Client: The site's most distinctive residue is a phenylalanine, the middle one of three in a row on a strand. The target is the CRISPR-associated protein Csx3 from the TACK group, or possibly one domain of it.

Target sequence: MGWNVKFQRFFFPQYTVIYFELGGTITPHILQLVKPPKADGKRGVIISGRGPIWLHSFLAHHYHYCKWVAHHDPRLGAVVVQSHSPDREVGEIIPFDLPKELLED

Starting minibinder: DKEIIEEIKRIIEEVIELAKNLSPVIARLYIMSLMAIVKSFLKSDSPKDYEDYLELLEFMLEELEEAKNN

Predicted structure:
Amino acid sequence: MGWNVKFQRFFFPQYTVIYFELGGTITPHILQLVKPPKADGKRGVIISGRGPIWLHSFLAHHYHYCKWVAHHDPRLGAVVVQSHSPDREVGEIIPFDLPKELLED
Amino acid sequence: DKEIIEEIKRIIEEVIELAKNLSPVIARLYIMSLMAIVKSFLKSDSPKDYEDYLELLEFMLEELEEAKNN
Repeated sequence: MGWNVKFQRFFFPQYTVIYFELGGTITPHILQLVKPPKADGKRGVIISGRGPIWLHSFLAHHYHYCKWVAHHDPRLGAVVVQSHSPDREVGEIIPFDLPKELLED
Repeated sequence: DKEIIEEIKRIIEEVIELAKNLSPVIARLYIMSLMAIVKSFLKSDSPKDYEDYLELLEFMLEELEEAKNN
């Protein structure tokens, strides 16, 4: 079975960005196969990509070892959904944008 | 001190060269992250911060090498 979820990592001083793209139709069975790339646990992680709610939930759970976990909302920025650090609160919005070409595709 | 700075400069140059082989959109993202690291490096006075930035740049090189071999 070919890859249906492609990951790329972008490293910033304050966080790792885990960007993903779906290469076609996926079903929940992909969760048994996907291997999310390692993020830097001493930093936060921003998860960015268009995908079903259960994939985002799976990724957020996977990266629970990071200082904090945020989901990139193209309209808001990175919304913190989990934090082990007093420096970031759940619900906080961290400014973050991706090039429009990635968001439209 | 000076050895770390030269190593950081070498890695920056290699990142830029590797990014040229990627799609314009992906390359722009790597350049954005590179610029953020360089900006933080230029503002830092601490040797520990230099080691952190070197580590980030090495991770970036690793990611770019994997992307090229896709």

Consultant: Every structure and outcome here is computed, with nothing measured in a lab. The binder's second and third helices lie against the target's strand from Arg9 to Phe12, with further contacts at Pro13, Arg43 and the stretch from Leu98 to Leu102.

Client: Each substitution is made in the binder, on the running best. What does Asp52→Tyr do?

Consultant: It brings a large predicted loss. Asp52, on the third helix, only grazes the target's Lys42 and Arg43, yet with tyrosine the binder cannot be placed reliably. An acid probably suits that positive neighborhood better than a bulky ring.

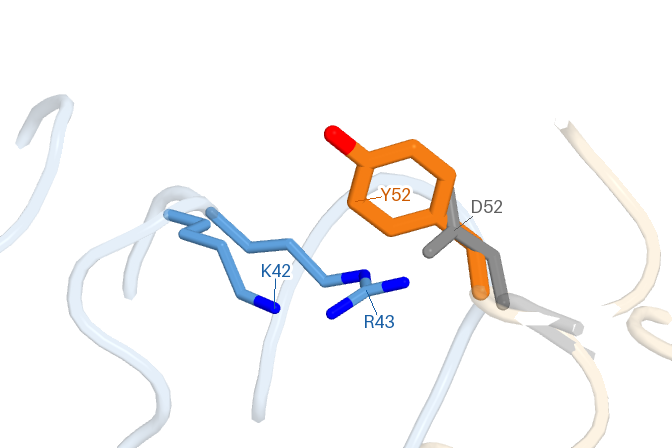
Asp52→Tyr near the target's Lys42 and Arg43, with the old side chain in gray, the new one in orange and target residues in blue. In every panel, a dashed line is a polar contact in that particular model; the description keeps to bonds found in a majority of the models.

Client: And Leu56→Lys?

Consultant: Predicted affinity falls sharply. Leu56, one turn along, rests against the target's Arg43, and the lysine variant has no dependable docking position. Repulsion between the positive side chains is one possible cause.

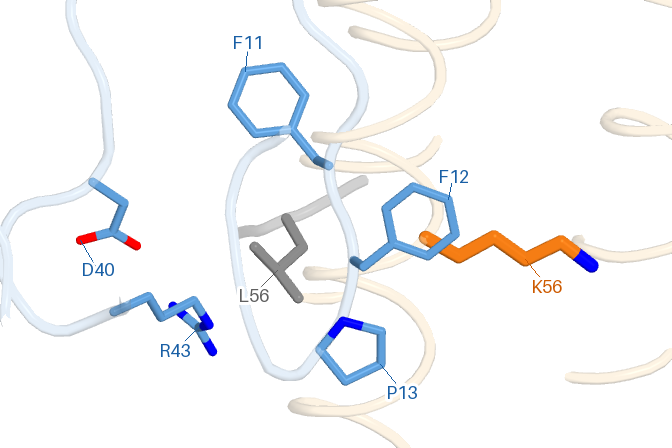
Leu56→Lys, laid onto the earlier pose, with the target's Phe11, Phe12 and Arg43.

Client: How does Leu29→Val fare?

Consultant: It is a predicted gain and becomes the running best. Leu29, on the second helix, sits among the target's Phe10, Leu98, Pro99 and Leu102. Valine gives up Leu102 but keeps the rest, so a shorter hydrophobic side chain may fit this patch more comfortably.

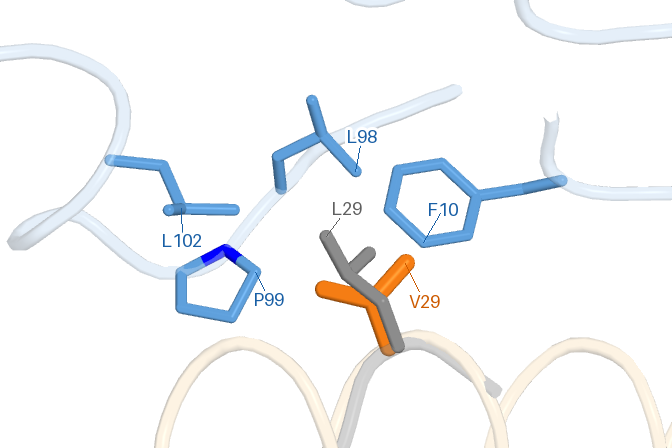
Leu29→Val among the target's Phe10, Leu98, Pro99 and Leu102.

Client: What about Ala36→Ser?

Consultant: That scores far below the running best. Ala36, on the second helix, lies against the target's Phe12 and Pro13, and serine leaves the binding arrangement uncertain. A hydroxyl between those nonpolar rings would probably lose its water without finding a partner.

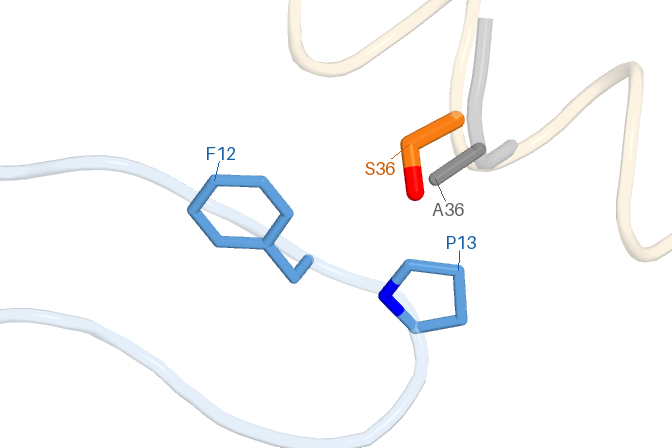
Ala36→Ser beside the target's Phe12 and Pro13.

Client: What happens with Glu63→Asp?

Consultant: Predicted affinity rises, so Asp63 joins Val29 in the running best. Glu63, on the third helix, forms a salt bridge with the target's Arg9 and a hydrogen bond to its backbone. Aspartate keeps the salt bridge, drops the hydrogen bond and meets the target's Phe11. The binder's Leu56 also reaches Phe11, and its Ser33 gains a hydrogen bond to that residue's backbone. The shorter acid may let the helices settle closer to the strand.

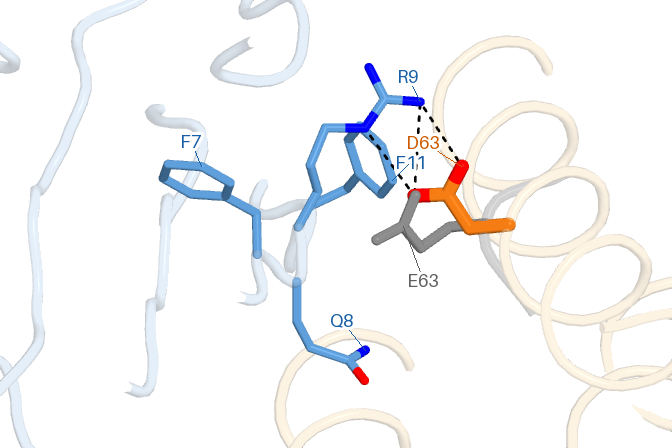
Glu63→Asp near the target's Arg9 and Phe11.

Client: And Met60→Asn?

Consultant: The result is a predicted loss. Met60, on the third helix, just brushes the target's Phe11, whereas asparagine presses against it and hydrogen-bonds to its backbone. However, the binder's Ser33 loses its own bond there, and Leu56 trades Phe11 for the target's Pro13. The new contacts apparently do not repay those they replace.

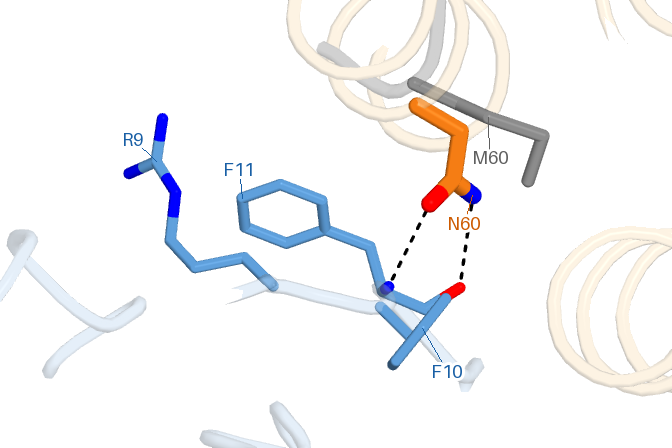
Met60→Asn beside the target's Arg9, Phe10 and Phe11.

Client: How about Met32→Asn?

Consultant: Predicted affinity holds steady, and methionine stays. From the second helix it skims the target's Phe12, Asp97 and Pro99, while asparagine skims only Phe12. Such light contacts seem to contribute little.

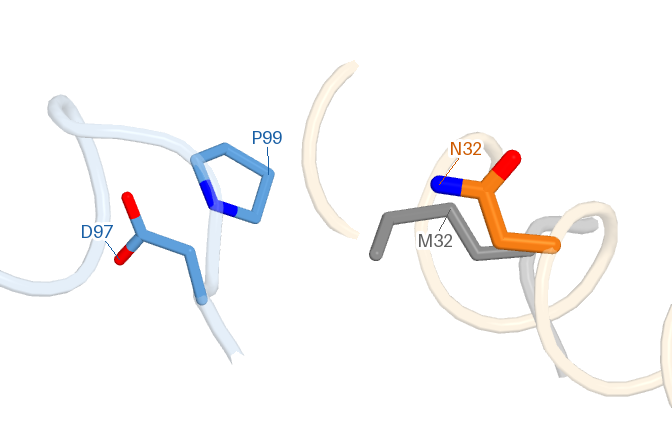
Met32→Asn near the target's Asp97 and Pro99.

Client: What does Tyr30→Phe change?

Consultant: It scores about level with the running best, which keeps tyrosine. Tyr30, on the second helix, leans on the target's Phe10 and hydrogen-bonds to Gln8. Phenylalanine touches both without that bond, suggesting that the hydroxyl is dispensable.

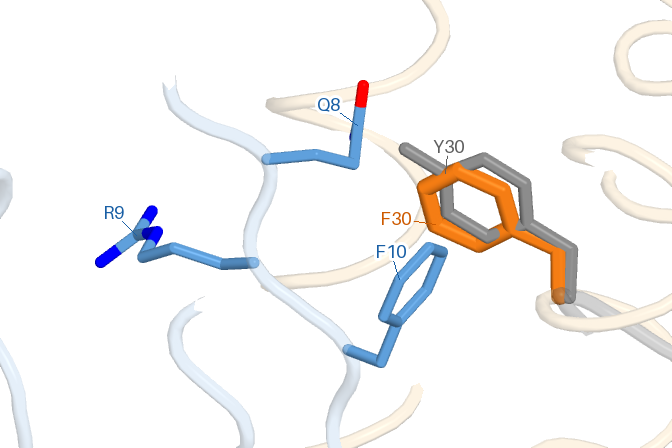
Tyr30→Phe beside the target's Gln8 and Phe10.

Client: And Arg28→Met?

Consultant: There is no real predicted change, so arginine remains. Both side chains reach the target's Pro99 from the second helix. The starting design's salt bridge from Arg28 to the target's Glu101 is already absent in the running best, which may explain why the charge matters so little.

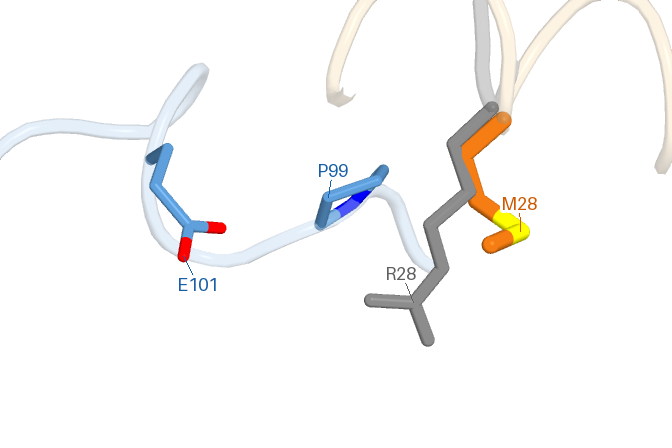
Arg28→Met near the target's Pro99 and Glu101.

Client: What comes of Val29→Tyr?

Consultant: A large predicted loss. Tyrosine keeps valine's contacts with the target's Phe10 and Leu98, but exchanges Pro99 for Tyr19. The binder's Val25 also parts from the target's Pro99 and Glu101, and Ile26 from Leu102, as though the ring props this end of the helix away.

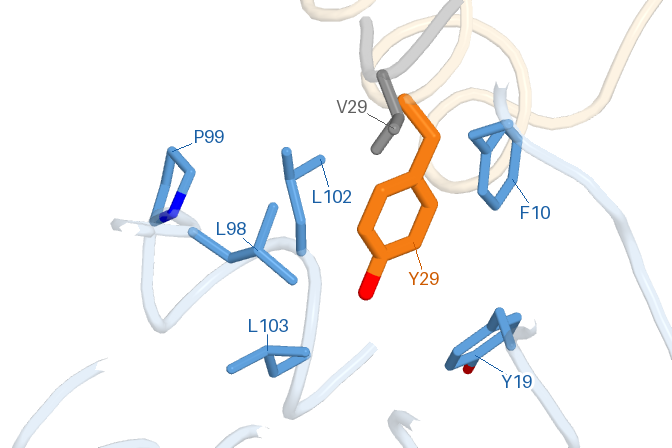
Val29→Tyr among the target's Phe10, Tyr19, Leu98 and Pro99.

Client: How does Leu56→Glu do?

Consultant: Predicted affinity drops steeply. Leucine now touches the target's Phe11 as well as Arg43, and glutamate yields no trustworthy placement, although it could in principle pair with arginine. Since lysine also fares badly, the likelier problem is burying either charge beside Phe11.

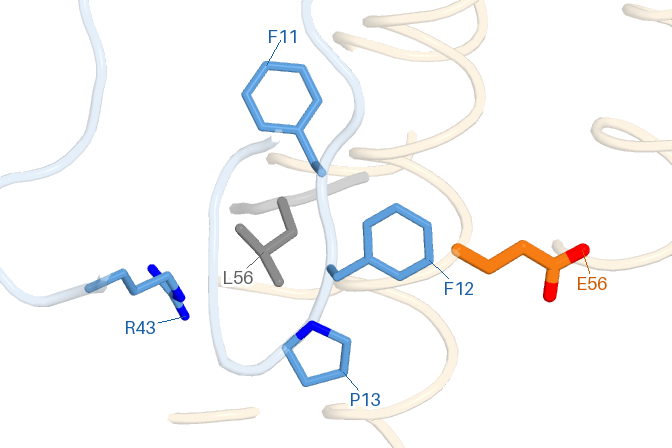
Leu56→Glu, laid onto the earlier pose, with the target's Phe11 and Arg43.

Client: And Asp63→Tyr?

Consultant: This variant scores far below the running best. Tyrosine lies against the target's Gln8, Arg9 and Phe11 and hydrogen-bonds to the backbone of Phe7 and Arg9, but the salt bridge is gone. Both acids tried here make that bridge, so charge pairing seems to outweigh the added contact.

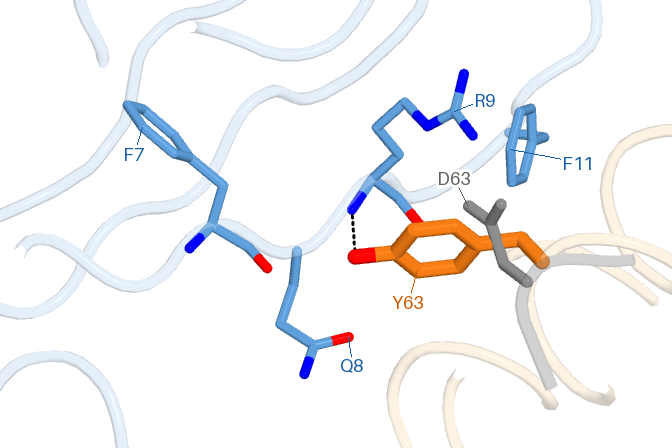
Asp63→Tyr along the target's Phe7, Gln8, Arg9 and Phe11.

Client: What about Ala36→Lys?

Consultant: The predicted loss is large. Lysine touches the target's Phe12 and Pro13 just as alanine does, so the contacts alone do not explain it. A long, charged side chain may be costly in such a tight, nonpolar spot.

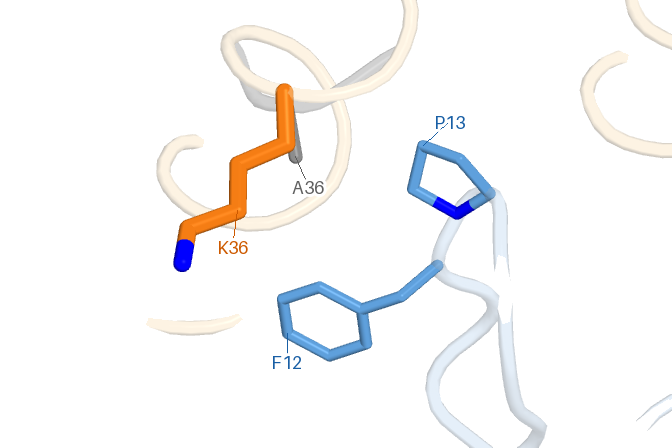
Ala36→Lys against the target's Phe12 and Pro13.

Client: What does Val29→Leu do?

Consultant: Predicted affinity falls. The restored leucine keeps the target's Phe10 and Pro99 but misses Leu98. The binder's Ile26 swaps the target's Leu102 for Tyr19, and Ala36 loses Pro13. Valine thus appears the better fit with either acid at position 63.

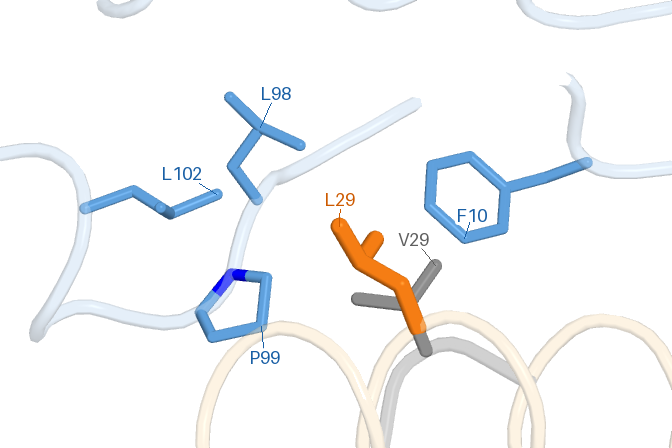
Val29→Leu among the target's Phe10, Leu98, Pro99 and Leu102.

Client: And Val29→Ser?

Consultant: It produces a heavy predicted loss. Serine abandons valine's hydrophobic partners for a hydrogen bond to the backbone of the target's Arg9. The binder shifts, and its Val25 leaves the target's Pro99, Glu101 and Leu102. Being small is apparently not enough here without being nonpolar.

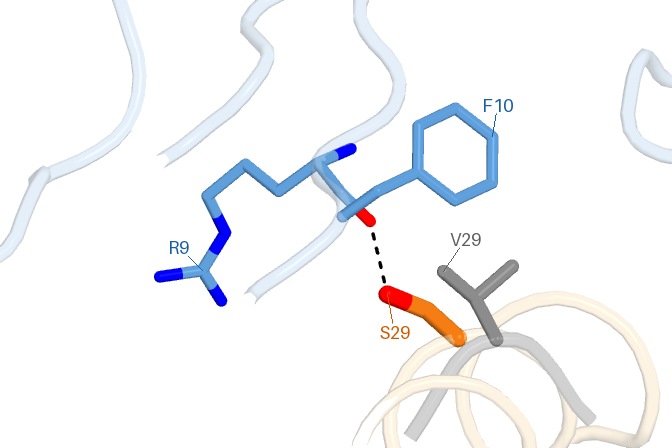
Val29→Ser near the target's Arg9 and Phe10, with the old binder laid onto the new pose.

Client: How does Ile37→Glu fare?

Consultant: It scores far below the running best. Ile37, on the second helix, rests on the target's Pro13. Glutamate also reaches Phe11 and Phe12 and forms a salt bridge with Arg43, but the binder moves, separating its Ala36 from Phe12 and its Leu56 from Arg43. The charge pair probably comes at the expense of the original fit.

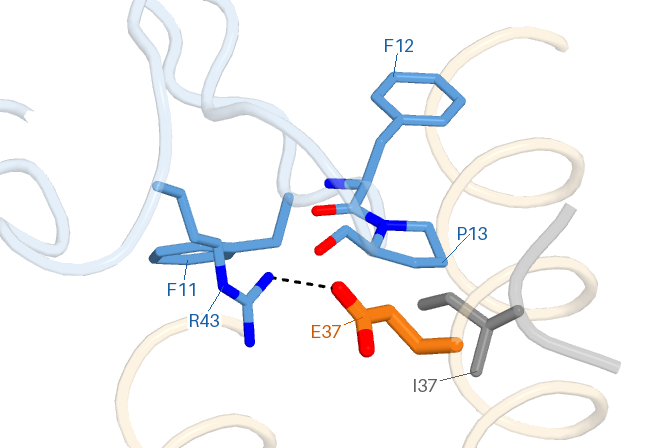
Ile37→Glu among the target's Phe11, Phe12, Pro13 and Arg43.

Client: What happens with Ala36→Leu?

Consultant: Predicted affinity falls a long way. Alanine nestles against the target's Phe12 and Pro13, whereas leucine gives no convincing complex. Together with serine and lysine, this suggests a space that accepts neither polarity nor bulk.

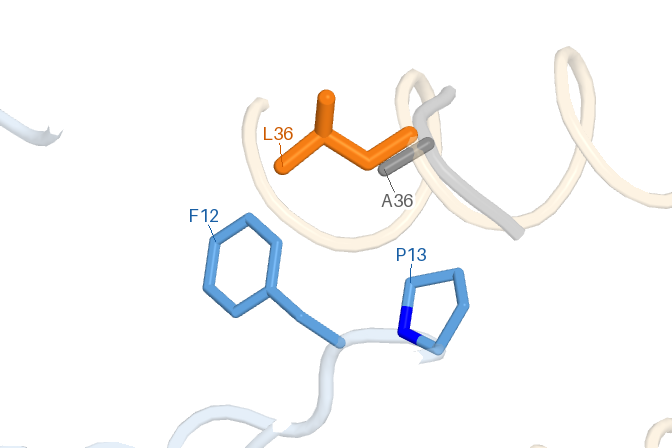
Ala36→Leu, laid onto the earlier pose, with the target's Phe12 and Pro13.

Client: And Leu56→Gly?

Consultant: Predicted affinity is essentially unchanged, and leucine stays. Glycine loses the target's Arg43 and hardly reaches Phe11, and the binder's Phe59 also leaves Phe11. Neighbors may compensate, as the binder's Ile37 switches from Pro13 to Phe11 and its Asp52 forms a salt bridge with Arg43. Removing this side chain seems much cheaper than giving it a charge.

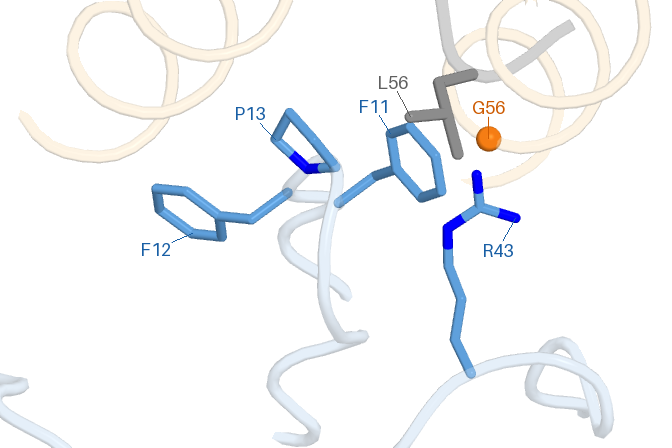
Leu56→Gly near the target's Phe11, Pro13 and Arg43.

Client: Which design is best overall?

Consultant: The one carrying Leu29→Val and Glu63→Asp. It scores far above the starting design, and its interface is predicted with confidence.

Final sequence: DKEIIEEIKRIIEEVIELAKNLSPVIARVYIMSLMAIVKSFLKSDSPKDYEDYLELLEFMLEDLEEAKNN

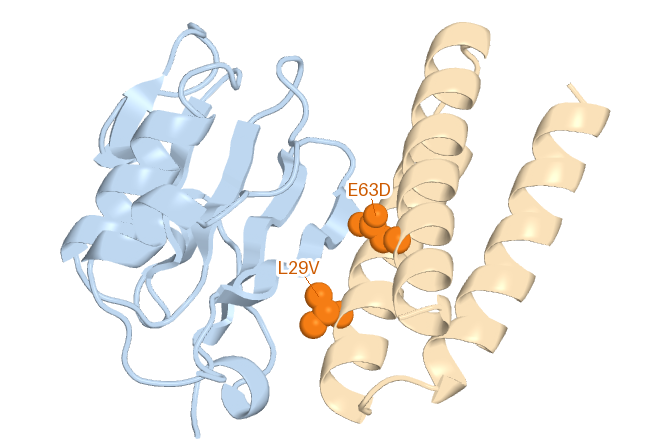
The final complex, with the target in pale blue, the binder in pale orange and the side chains that differ from the start as orange spheres.

Client: So what does this target want from a binder?

Consultant: The predictions favor closely fitted nonpolar side chains, with an acid facing the target's Arg9. Binder position 29 does best with valine against the target's Phe10, Leu98 and Pro99, flanked by the binder's Val25 and Ile26. Position 36 favors alanine against the target's Phe12 and Pro13, with a nonpolar isoleucine next door at 37. Position 63 prefers the short acid, aspartate, and in that design the binder's Ser33 hydrogen-bonds to the backbone of the target's Phe11.

Binder positions 28 and 32 tolerate the changes tried, position 30 takes either tyrosine or phenylalanine, and position 56 takes leucine or glycine. The predictions disfavor extra bulk or polarity at 29 and 36, either charge at 56, glutamate at 37, asparagine at 60, and tyrosine in place of the acid at 52 or 63. On this surface, a new hydrogen bond or salt bridge is not expected to help if it disturbs the fit around it.